Designing a small helical binder for guanylate kinase

The target is guanylate kinase from Saprospiraceae, possibly a single domain of it: MSTQGKIIIFTAPSGSGKTTLAKYALSIFPELSFSVSATTRNPRPTEVDGKDYYFVSHQQFQSLIEDHKLFEYQEVYSNQYYGTLHSELQRIWSENKVALFDIDVKGAYKIEQSKPKNVLTIFIKTSSLDVLHKRLVERASDSEESIEKRIKRASNELEYLKYFDYVITNDRLDLAKNMVKLLIEDFLKLP

The starting design is a 64-residue minibinder: QKKRELIIEFQKKQEELSEKYSELLKEAAKSPPGSEESEEIEKKMNEVMNKFDDNMEEFLKKMR

Here is the predicted structure of the unmutated complex.
């Protein structure tokens, strides 16, 4: 089993449940370590700096860009950035572990464009847009952005599914967990 | 070895489905919104999404 330089990426349209499957993977594979992203958004009340994200100012994020400290980054919403730190990869790989990314579709796509051999990408979807719509409606609207606009964004993100190594449907969680287990087991065996 | 072959077959079927979905997206971009043509393309896209699920279930059965 080889862990050197390996990355596993979970990505998904908004509302598809990628975080649940990423947490499952972390719980069953001691070889995996979560890469803590940097973000310019404010922490939510339940979030902890250095654990959920490294919460930084826009100026600090710009410095990370200019100093080439980021493995990848994206402006996910207007004036709201997310990025992966090289230092997190160095930390994880120094422990002989595989880095697990839980990142947006465009960030994952940017990585996949280089066609890396040491990266496994798993795209998580719902079985249909109707299921996704239902999940988004069940949440209270907390922004000016309409449900229809959020559905449109998620639908556009489905355009990316052909670029990733595997597509998993998260409607049947037990099946999705089995898929995650089998695909990661195979990846960890590759040189 | 056998498991590796099954994973390769699974991925090949996913690539075929992903390409078909991509082609349907191109067709949808050419169709007037709300037209009968656009509705038929959307139906085909949903059918492809269901086939992703079918492929996943079939693969899991083989891996038992």
């Amino acid at each position: 089993m080889s862990t050197q330089g390996k990355i596993i990426i979970f990505t998904a349209p908004s509302g598809s449940g990628k975080t649940t499957l990423a947490k499952y993977a972390l719980s069953i594979f001691p070889e995996l370590s979560f890469s803590v992203s940097a973000t310019t958004r404010n922490p939510r009340p339940t979030e902890v700096d250095g654990k959920d994200y490294y919460f930084v100012s826009h100026q600090q994020f710009q410095s990370l860009i200019e100093d080439h400290k980021l493995f990848e980054y994206q402006e996910v919403y207007s004036n709201q950035y997310y990025g992966t730190l090289h230092s997190e990869l160095q930390r994880i790989w120094s422990e002989n572990k595989v880095a697990l990314f839980d990142i947006d579709v465009k960030g994952a796509y940017k990585i996949e464009q280089s066609k890396p051999k040491n990266v496994l990408t798993i795209f998580i979807k719902t079985s249909s847009l109707d299921v996704l719509h239902k999940r988004l409606v069940e949440r209270a609207s907390d922004s000016e952005e309409s449900i229809e606009k959020r559905i449109k964004r998620a639908s556009n993100e489905l355009e990316y599914l052909k670029y990733f190594d595997y597509v998993i449907t998260n409607d049947r969680l037990d099946l999705a967990k089995n898929m995650v287990k089998l695909l990661i087991e195979d990846f960890l065996k590759l040189p | 070895q056998k498991k590796r072959e099954l994973i390769i077959e699974f991925q090949k079927k996913q690539e075929e489905l992903s390409e078909k979905y991509s082609e349907l997206l191109k067709e949808a971009a050419k169709s007037p919104p709300g037209s009968e043509e656009s509705e038929e393309i959307e139906k085909k896209m949903n059918e492809v999404m269901n086939k992703f699920d079918d492929n996943m279930e079939e693969f899991l059965k083989k891996m038992r």

Every structure and binding outcome here is a computed prediction, with no experimental measurement behind it.

What happens with F10->M/Q14->L in the binder's first helix? Predicted binding is much weaker, and the starting design stays. Binder F10 originally rests against target Y166 and M179, while binder Q14 hydrogen bonds to the backbone of target V167. Leucine cannot make that bond and methionine lacks a flat ring, but the mutant has no reliable placement on the target, so both are only possible causes.

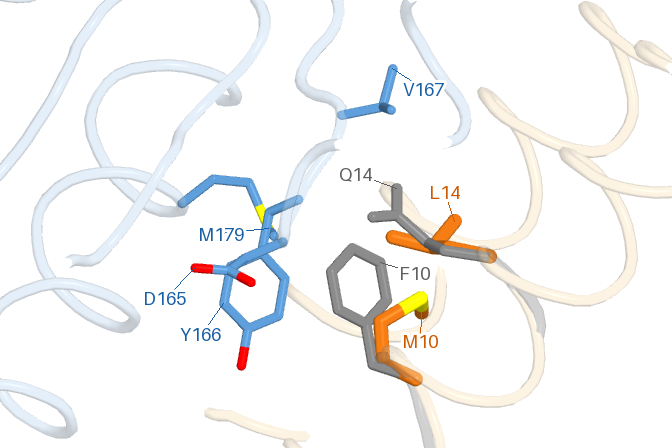
Q14->L and F10->M on the earlier pose near target D165, Y166, V167 and M179, with old side chains gray, new ones orange and target residues blue. In every panel, a dashed line is a polar contact in that particular model; some don't hold up in repeat predictions, and the text doesn't count them.

How does Q11->Y/Y21->N/L25->F/L60->E fare? It underperforms badly in silico, with no dependable pose. The substitutions disturb the binder's Q11 hydrogen bond to the target D165 backbone, and its Y21 and L25 contacts with target L161 and E159. In the second helix, E60 also brings a charge to where leucine lies against target L175, N178 and M179, a probably unwelcome exchange.

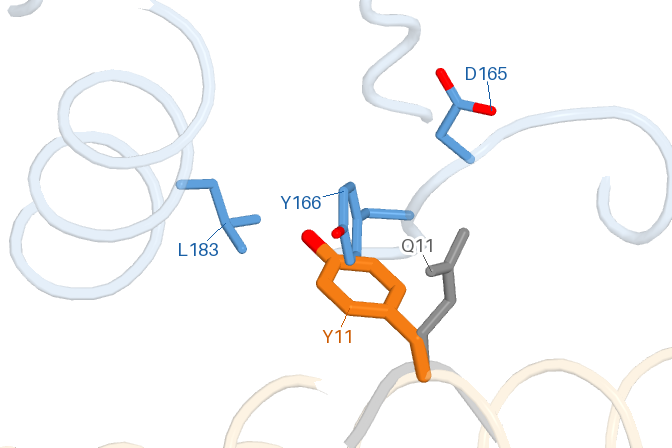
Q11->Y on the earlier pose, beside target D165, Y166 and L183.

What does Q14->F/M63->V do? The modelled interaction gets far weaker, and its geometry is uncertain. Phenylalanine has no polar group to offer the target V167 backbone. Valine is shorter than methionine and may not reach target L182, which binder M63 covers from the end of the second helix.

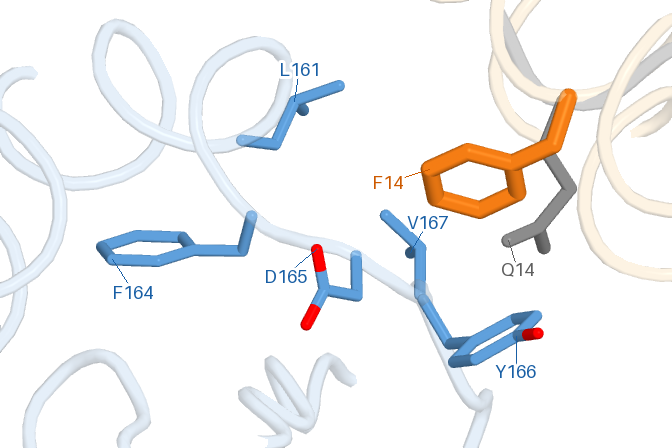
Q14->F on the earlier pose, with target L161 and F164 to V167.

Where does Q11->N/Q14->K/S18->D/E57->Q lead? To a large predicted loss, without a trustworthy pose. Binder S18 sits against target K162, so aspartate looks like a reasonable charge partner, and binder E57 only grazes target L175. However, both glutamines that bond to the target backbone are replaced, one by a shorter amide and one by a charged amine, which could outweigh any benefit.

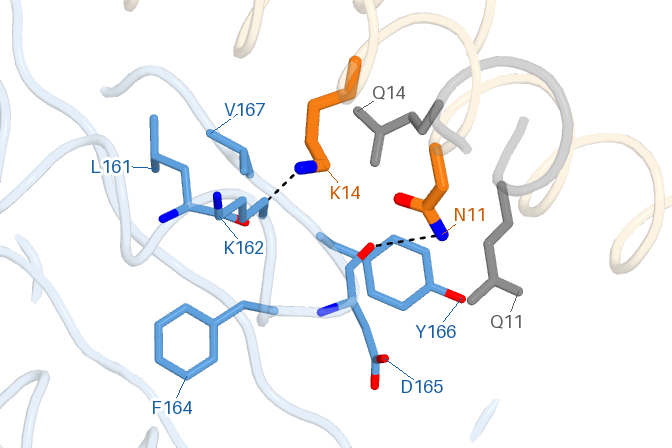
Q14->K and Q11->N near target L161, K162 and F164 to V167.

What comes of Q11->S/S18->N/Y21->N/M63->S? The set is predicted to be very harmful. The binder shifts, and all the new side chains merely brush the target: S11 no longer bonds to target D165, N21 gives up tyrosine's packing on target L161, and S63 hardly reaches target L182. Binder F52 also leaves target L161, and binder S22 loses its bond to target K162. New contacts with target L183 and L158 evidently do not compensate.

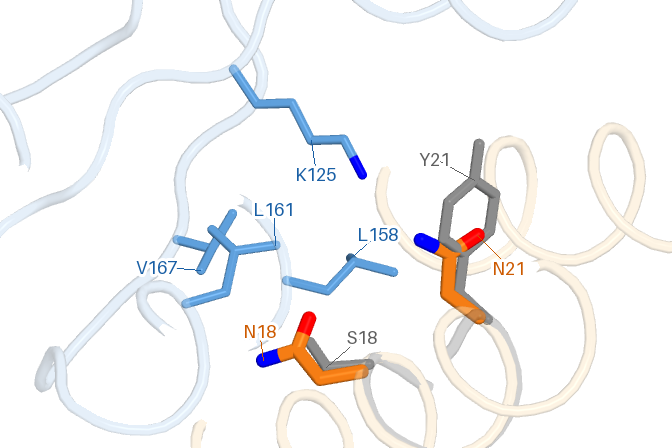
S18->N and Y21->N near target K125, L158, L161 and V167, with the old binder laid onto the new pose.

How does the binder respond to Q11->Y/L60->V? Its predicted binding is far weaker, and no convincing complex emerges. Tyrosine replaces the amide that bonds to the target D165 backbone with a bulky ring. Valine keeps position 60 nonpolar, but it is shorter and less suited to a helix, so it may cover target L175 and M179 poorly.

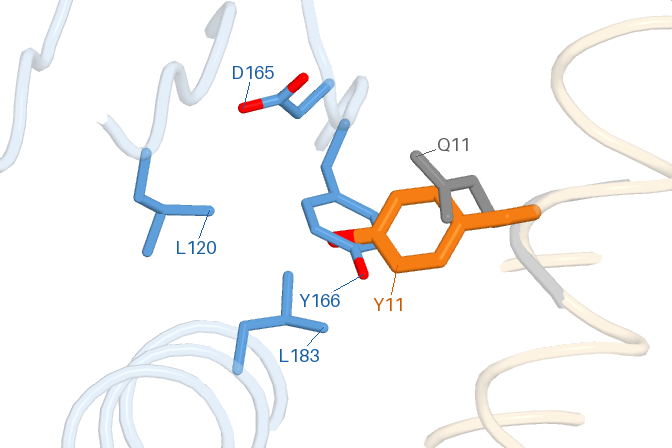
Q11->Y on the earlier pose, with target L120, D165, Y166 and L183.

What about Q14->L/L25->V/M49->L/E57->V? This mutant underperforms the starting design by a wide margin in silico and cannot be placed with confidence. M49->L looks mild, although a branched side chain may fit against target K125 and L158 less easily than flexible methionine. Leucine at 14 again removes the bond to the target V167 backbone, a plausible shared cause with the first mutant.

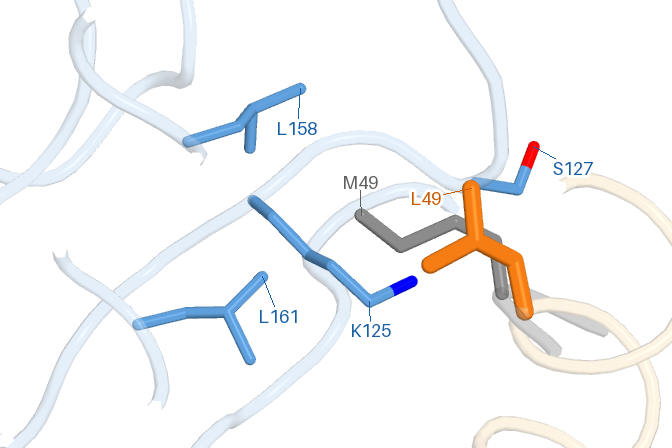
M49->L on the earlier pose, among target K125, S127, L158 and L161.

What is the effect of Q14->I/F52->Y? A heavy predicted loss, with the pose unresolved. Binder F52 lies against target K125, L161 and V167, a largely nonpolar site where an added hydroxyl might lack room or a partner. Isoleucine at 14 also gives up the backbone hydrogen bond, so either substitution could be responsible.

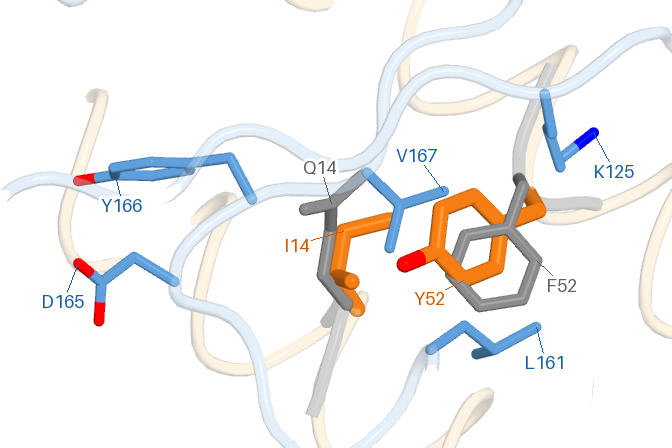
F52->Y and Q14->I on the earlier pose, near target K125, L161 and D165 to V167.

How does M49->Y/E57->A turn out? The modelled interaction becomes much weaker, and no clear binding mode remains. Since binder E57 hardly meets the target, suspicion falls on tyrosine, which may be too rigid and broad for methionine's place by target K125 and L158. The pair does not prove it.

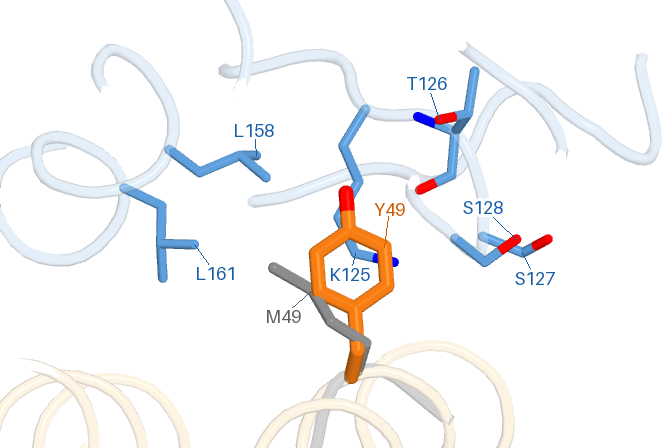
M49->Y on the earlier pose, with target K125 to S128, L158 and L161.

What follows from Q14->E/E57->R? The pair is predicted to be severely harmful, and the pose is unreliable. Glutamate has nearly the shape of glutamine but cannot donate a hydrogen bond, and it brings negative charge near target D165. That may matter more than reversing the charge of binder residue 57 at the rim.

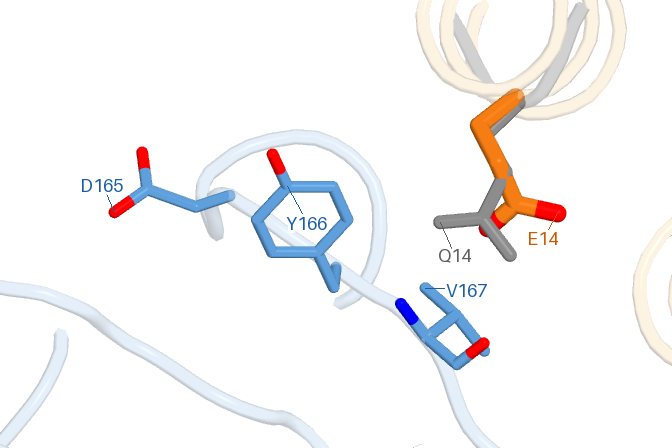
Q14->E on the earlier pose, beside target D165, Y166 and V167.

How does Q14->R/S18->T/L25->V/D53->G compare? Predicted binding is much weaker, with no credible pose. Besides replacing Q14, this mutant removes binder D53's salt bridge to target K125 and its hydrogen bond to target T169. Glycine also tends to loosen a helix, so several explanations compete.

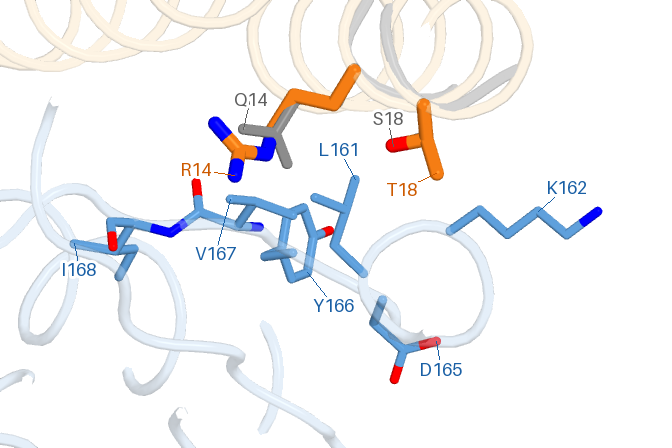
Q14->R and S18->T on the earlier pose, near target L161, K162 and D165 to I168.

What does R4->K/F52->Y bring? It brings a steep predicted loss and an uncertain pose. Binder R4 forms a salt bridge with target D186, which lysine could in principle preserve. Tyrosine at 52 now appears in a poor mutant with Q14 intact, strengthening the suspicion that the site by target L161 and V167 disfavors its hydroxyl.

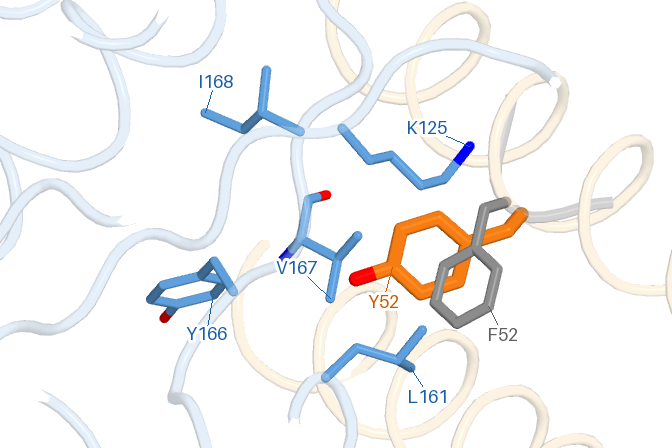
F52->Y on the earlier pose, among target K125, L161 and Y166 to I168.

What happens with Y21->F/L25->R? Predicted binding is stronger, and this becomes the best design so far. Binder F21 packs against target L158 as well as L161, a pair of leucines suited to a nonpolar ring. Binder R25 keeps the contact with target E159, now with an opposite charge, and hydrogen bonds to the target S155 backbone. Binder Q14 adds a bond to the target D165 backbone and contact with target Y166. The gain belongs to the pair, and both substitutions carry forward.

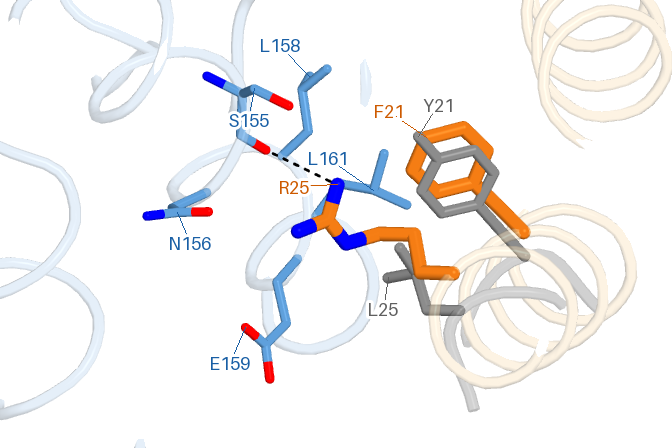
L25->R and Y21->F with target S155, N156, L158, E159 and L161.

How does Q14->Y/M49->Q/M56->F/F59->Q perform? It greatly underperforms the best design so far in silico, and its placement is doubtful. Tyrosine displaces the binder amide that links the backbones of target D165 and V167. A ring at 56 may crowd target I168, T169, L175 and M179, while glutamines replace nonpolar side chains facing target L158, M179 and L182.

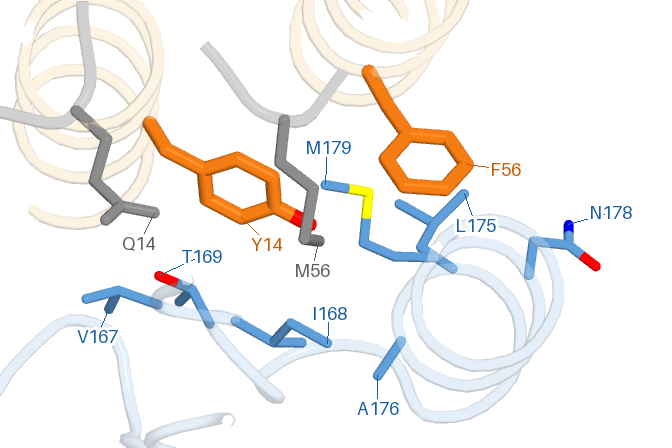
M56->F and Q14->Y near target V167 to T169, L175, A176, N178 and M179.

What results from F10->A/Q14->N/R25->H/N46->S? The modelled interaction is far weaker. Binder A10 loses the packing on target Y166 and M179, and N14, apparently too short, loses its backbone bonds and only skims target V167. Binder S46 lets go of target L129, and Q11 no longer bonds to target D165. Binder H25 retains arginine's contacts with target S155 and E159, so the damage probably lies elsewhere.

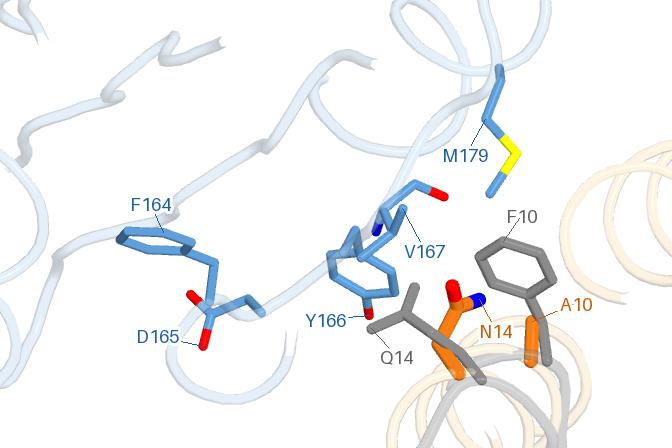
Q14->N and F10->A beside target F164 to V167 and M179.

Where does Q11->K/P33->A/M56->Q/E57->L leave the design? The set is predicted to be helpful and is carried forward as the best design so far. Binder K11 trades a backbone hydrogen bond for a salt bridge with target D165 and still lies against target Y166. Binder Q56 gives up target I168 and L175 but bonds to the target T169 backbone and keeps touching target M179. These polar pairings are likely contributors, though neither is isolated. Binder A33, in the loop, makes no lasting target contact, and L57 only brushes target L175. The gain comes even with binder D53 close to the like charge of target D171.

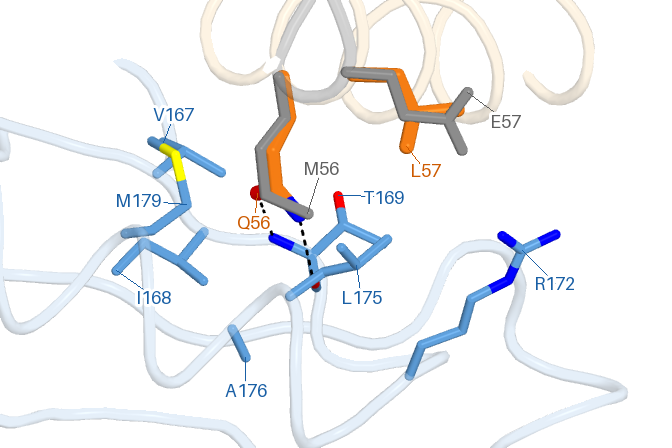
M56->Q and E57->L with target V167 to T169, R172, L175, A176 and M179.

What does Q14->H/E42->Y do? Predicted binding falls sharply. Binder H14 still touches target V167 but loses the hydrogen bonds to the backbones of target D165 and V167. Binder Y42 gains packing on target L129 and H133, where glutamate had no stable contact. Extra contact at the edge apparently cannot replace glutamine's bonds.

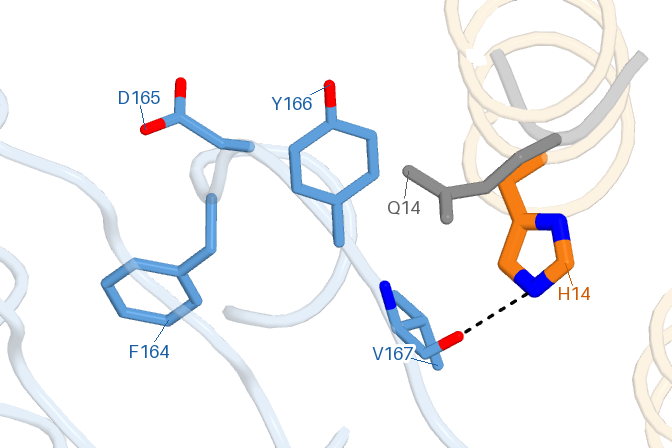
Q14->H beside target F164, D165, Y166 and V167.

How does F10->Y/F21->Y/Q56->M/F59->Q fare? The result is a predicted loss, though not a drastic one, and it is not kept. Binder Y10 retains its packing and adds a bond to the target V167 backbone, while Y21 still touches target L158 and L161. Binder M56 regains target I168 and L175 but loses the bond to target T169. Binder Q59 leaves target M179 and L182 altogether. The lost bond and the lost ring packing are the likeliest costs.

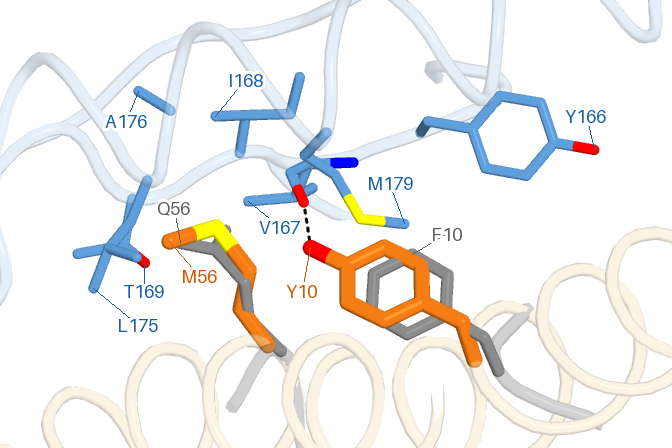
Q56->M and F10->Y near target Y166 to T169, L175, A176 and M179.

The best design overall carries Q11->K/Y21->F/L25->R/P33->A/M56->Q/E57->L. Its predicted binding is far stronger than the starting design's, and its interface is modelled with confidence.

Its sequence is: QKKRELIIEFKKKQEELSEKFSELRKEAAKSPAGSEESEEIEKKMNEVMNKFDDNQLEFLKKMR

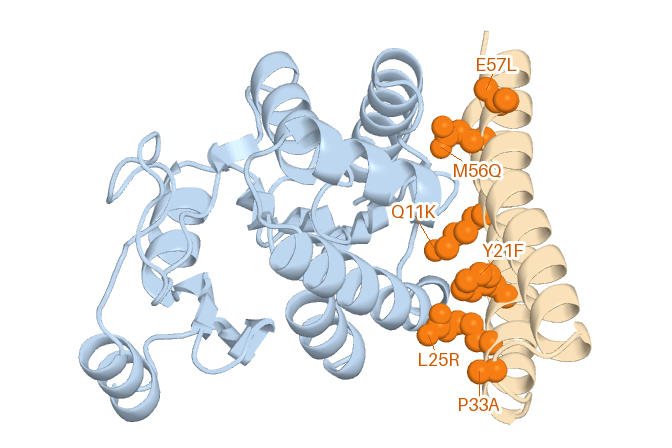
The whole final complex, with the target pale blue, the binder pale orange and side chains that differ from the start as orange spheres.

For this target, the predictions favor polar side chains that reach the exposed backbone from target D165 to T169. Glutamine at binder position 14 is the clearest case: every mutant replacing it suffers a large predicted loss, although it is never changed alone. Glutamine at 56 bonds to the same stretch. Positive binder residues suit the surrounding acids, with R4 at target D186, K11 at target D165 and R25 by target E159.

The predictions also favor nonpolar packing around those bonds: binder F10 on target Y166 and M179, binder F21, M49 and F52 over the patch around target L158 and L161, and binder F59, L60 and M63 along the target helix bearing L175, M179 and L182. They argue against shrinking these side chains or making them polar, against tyrosine at 49 or 52, and against giving up Q14 in exchange for extra bulk or contact at the rim.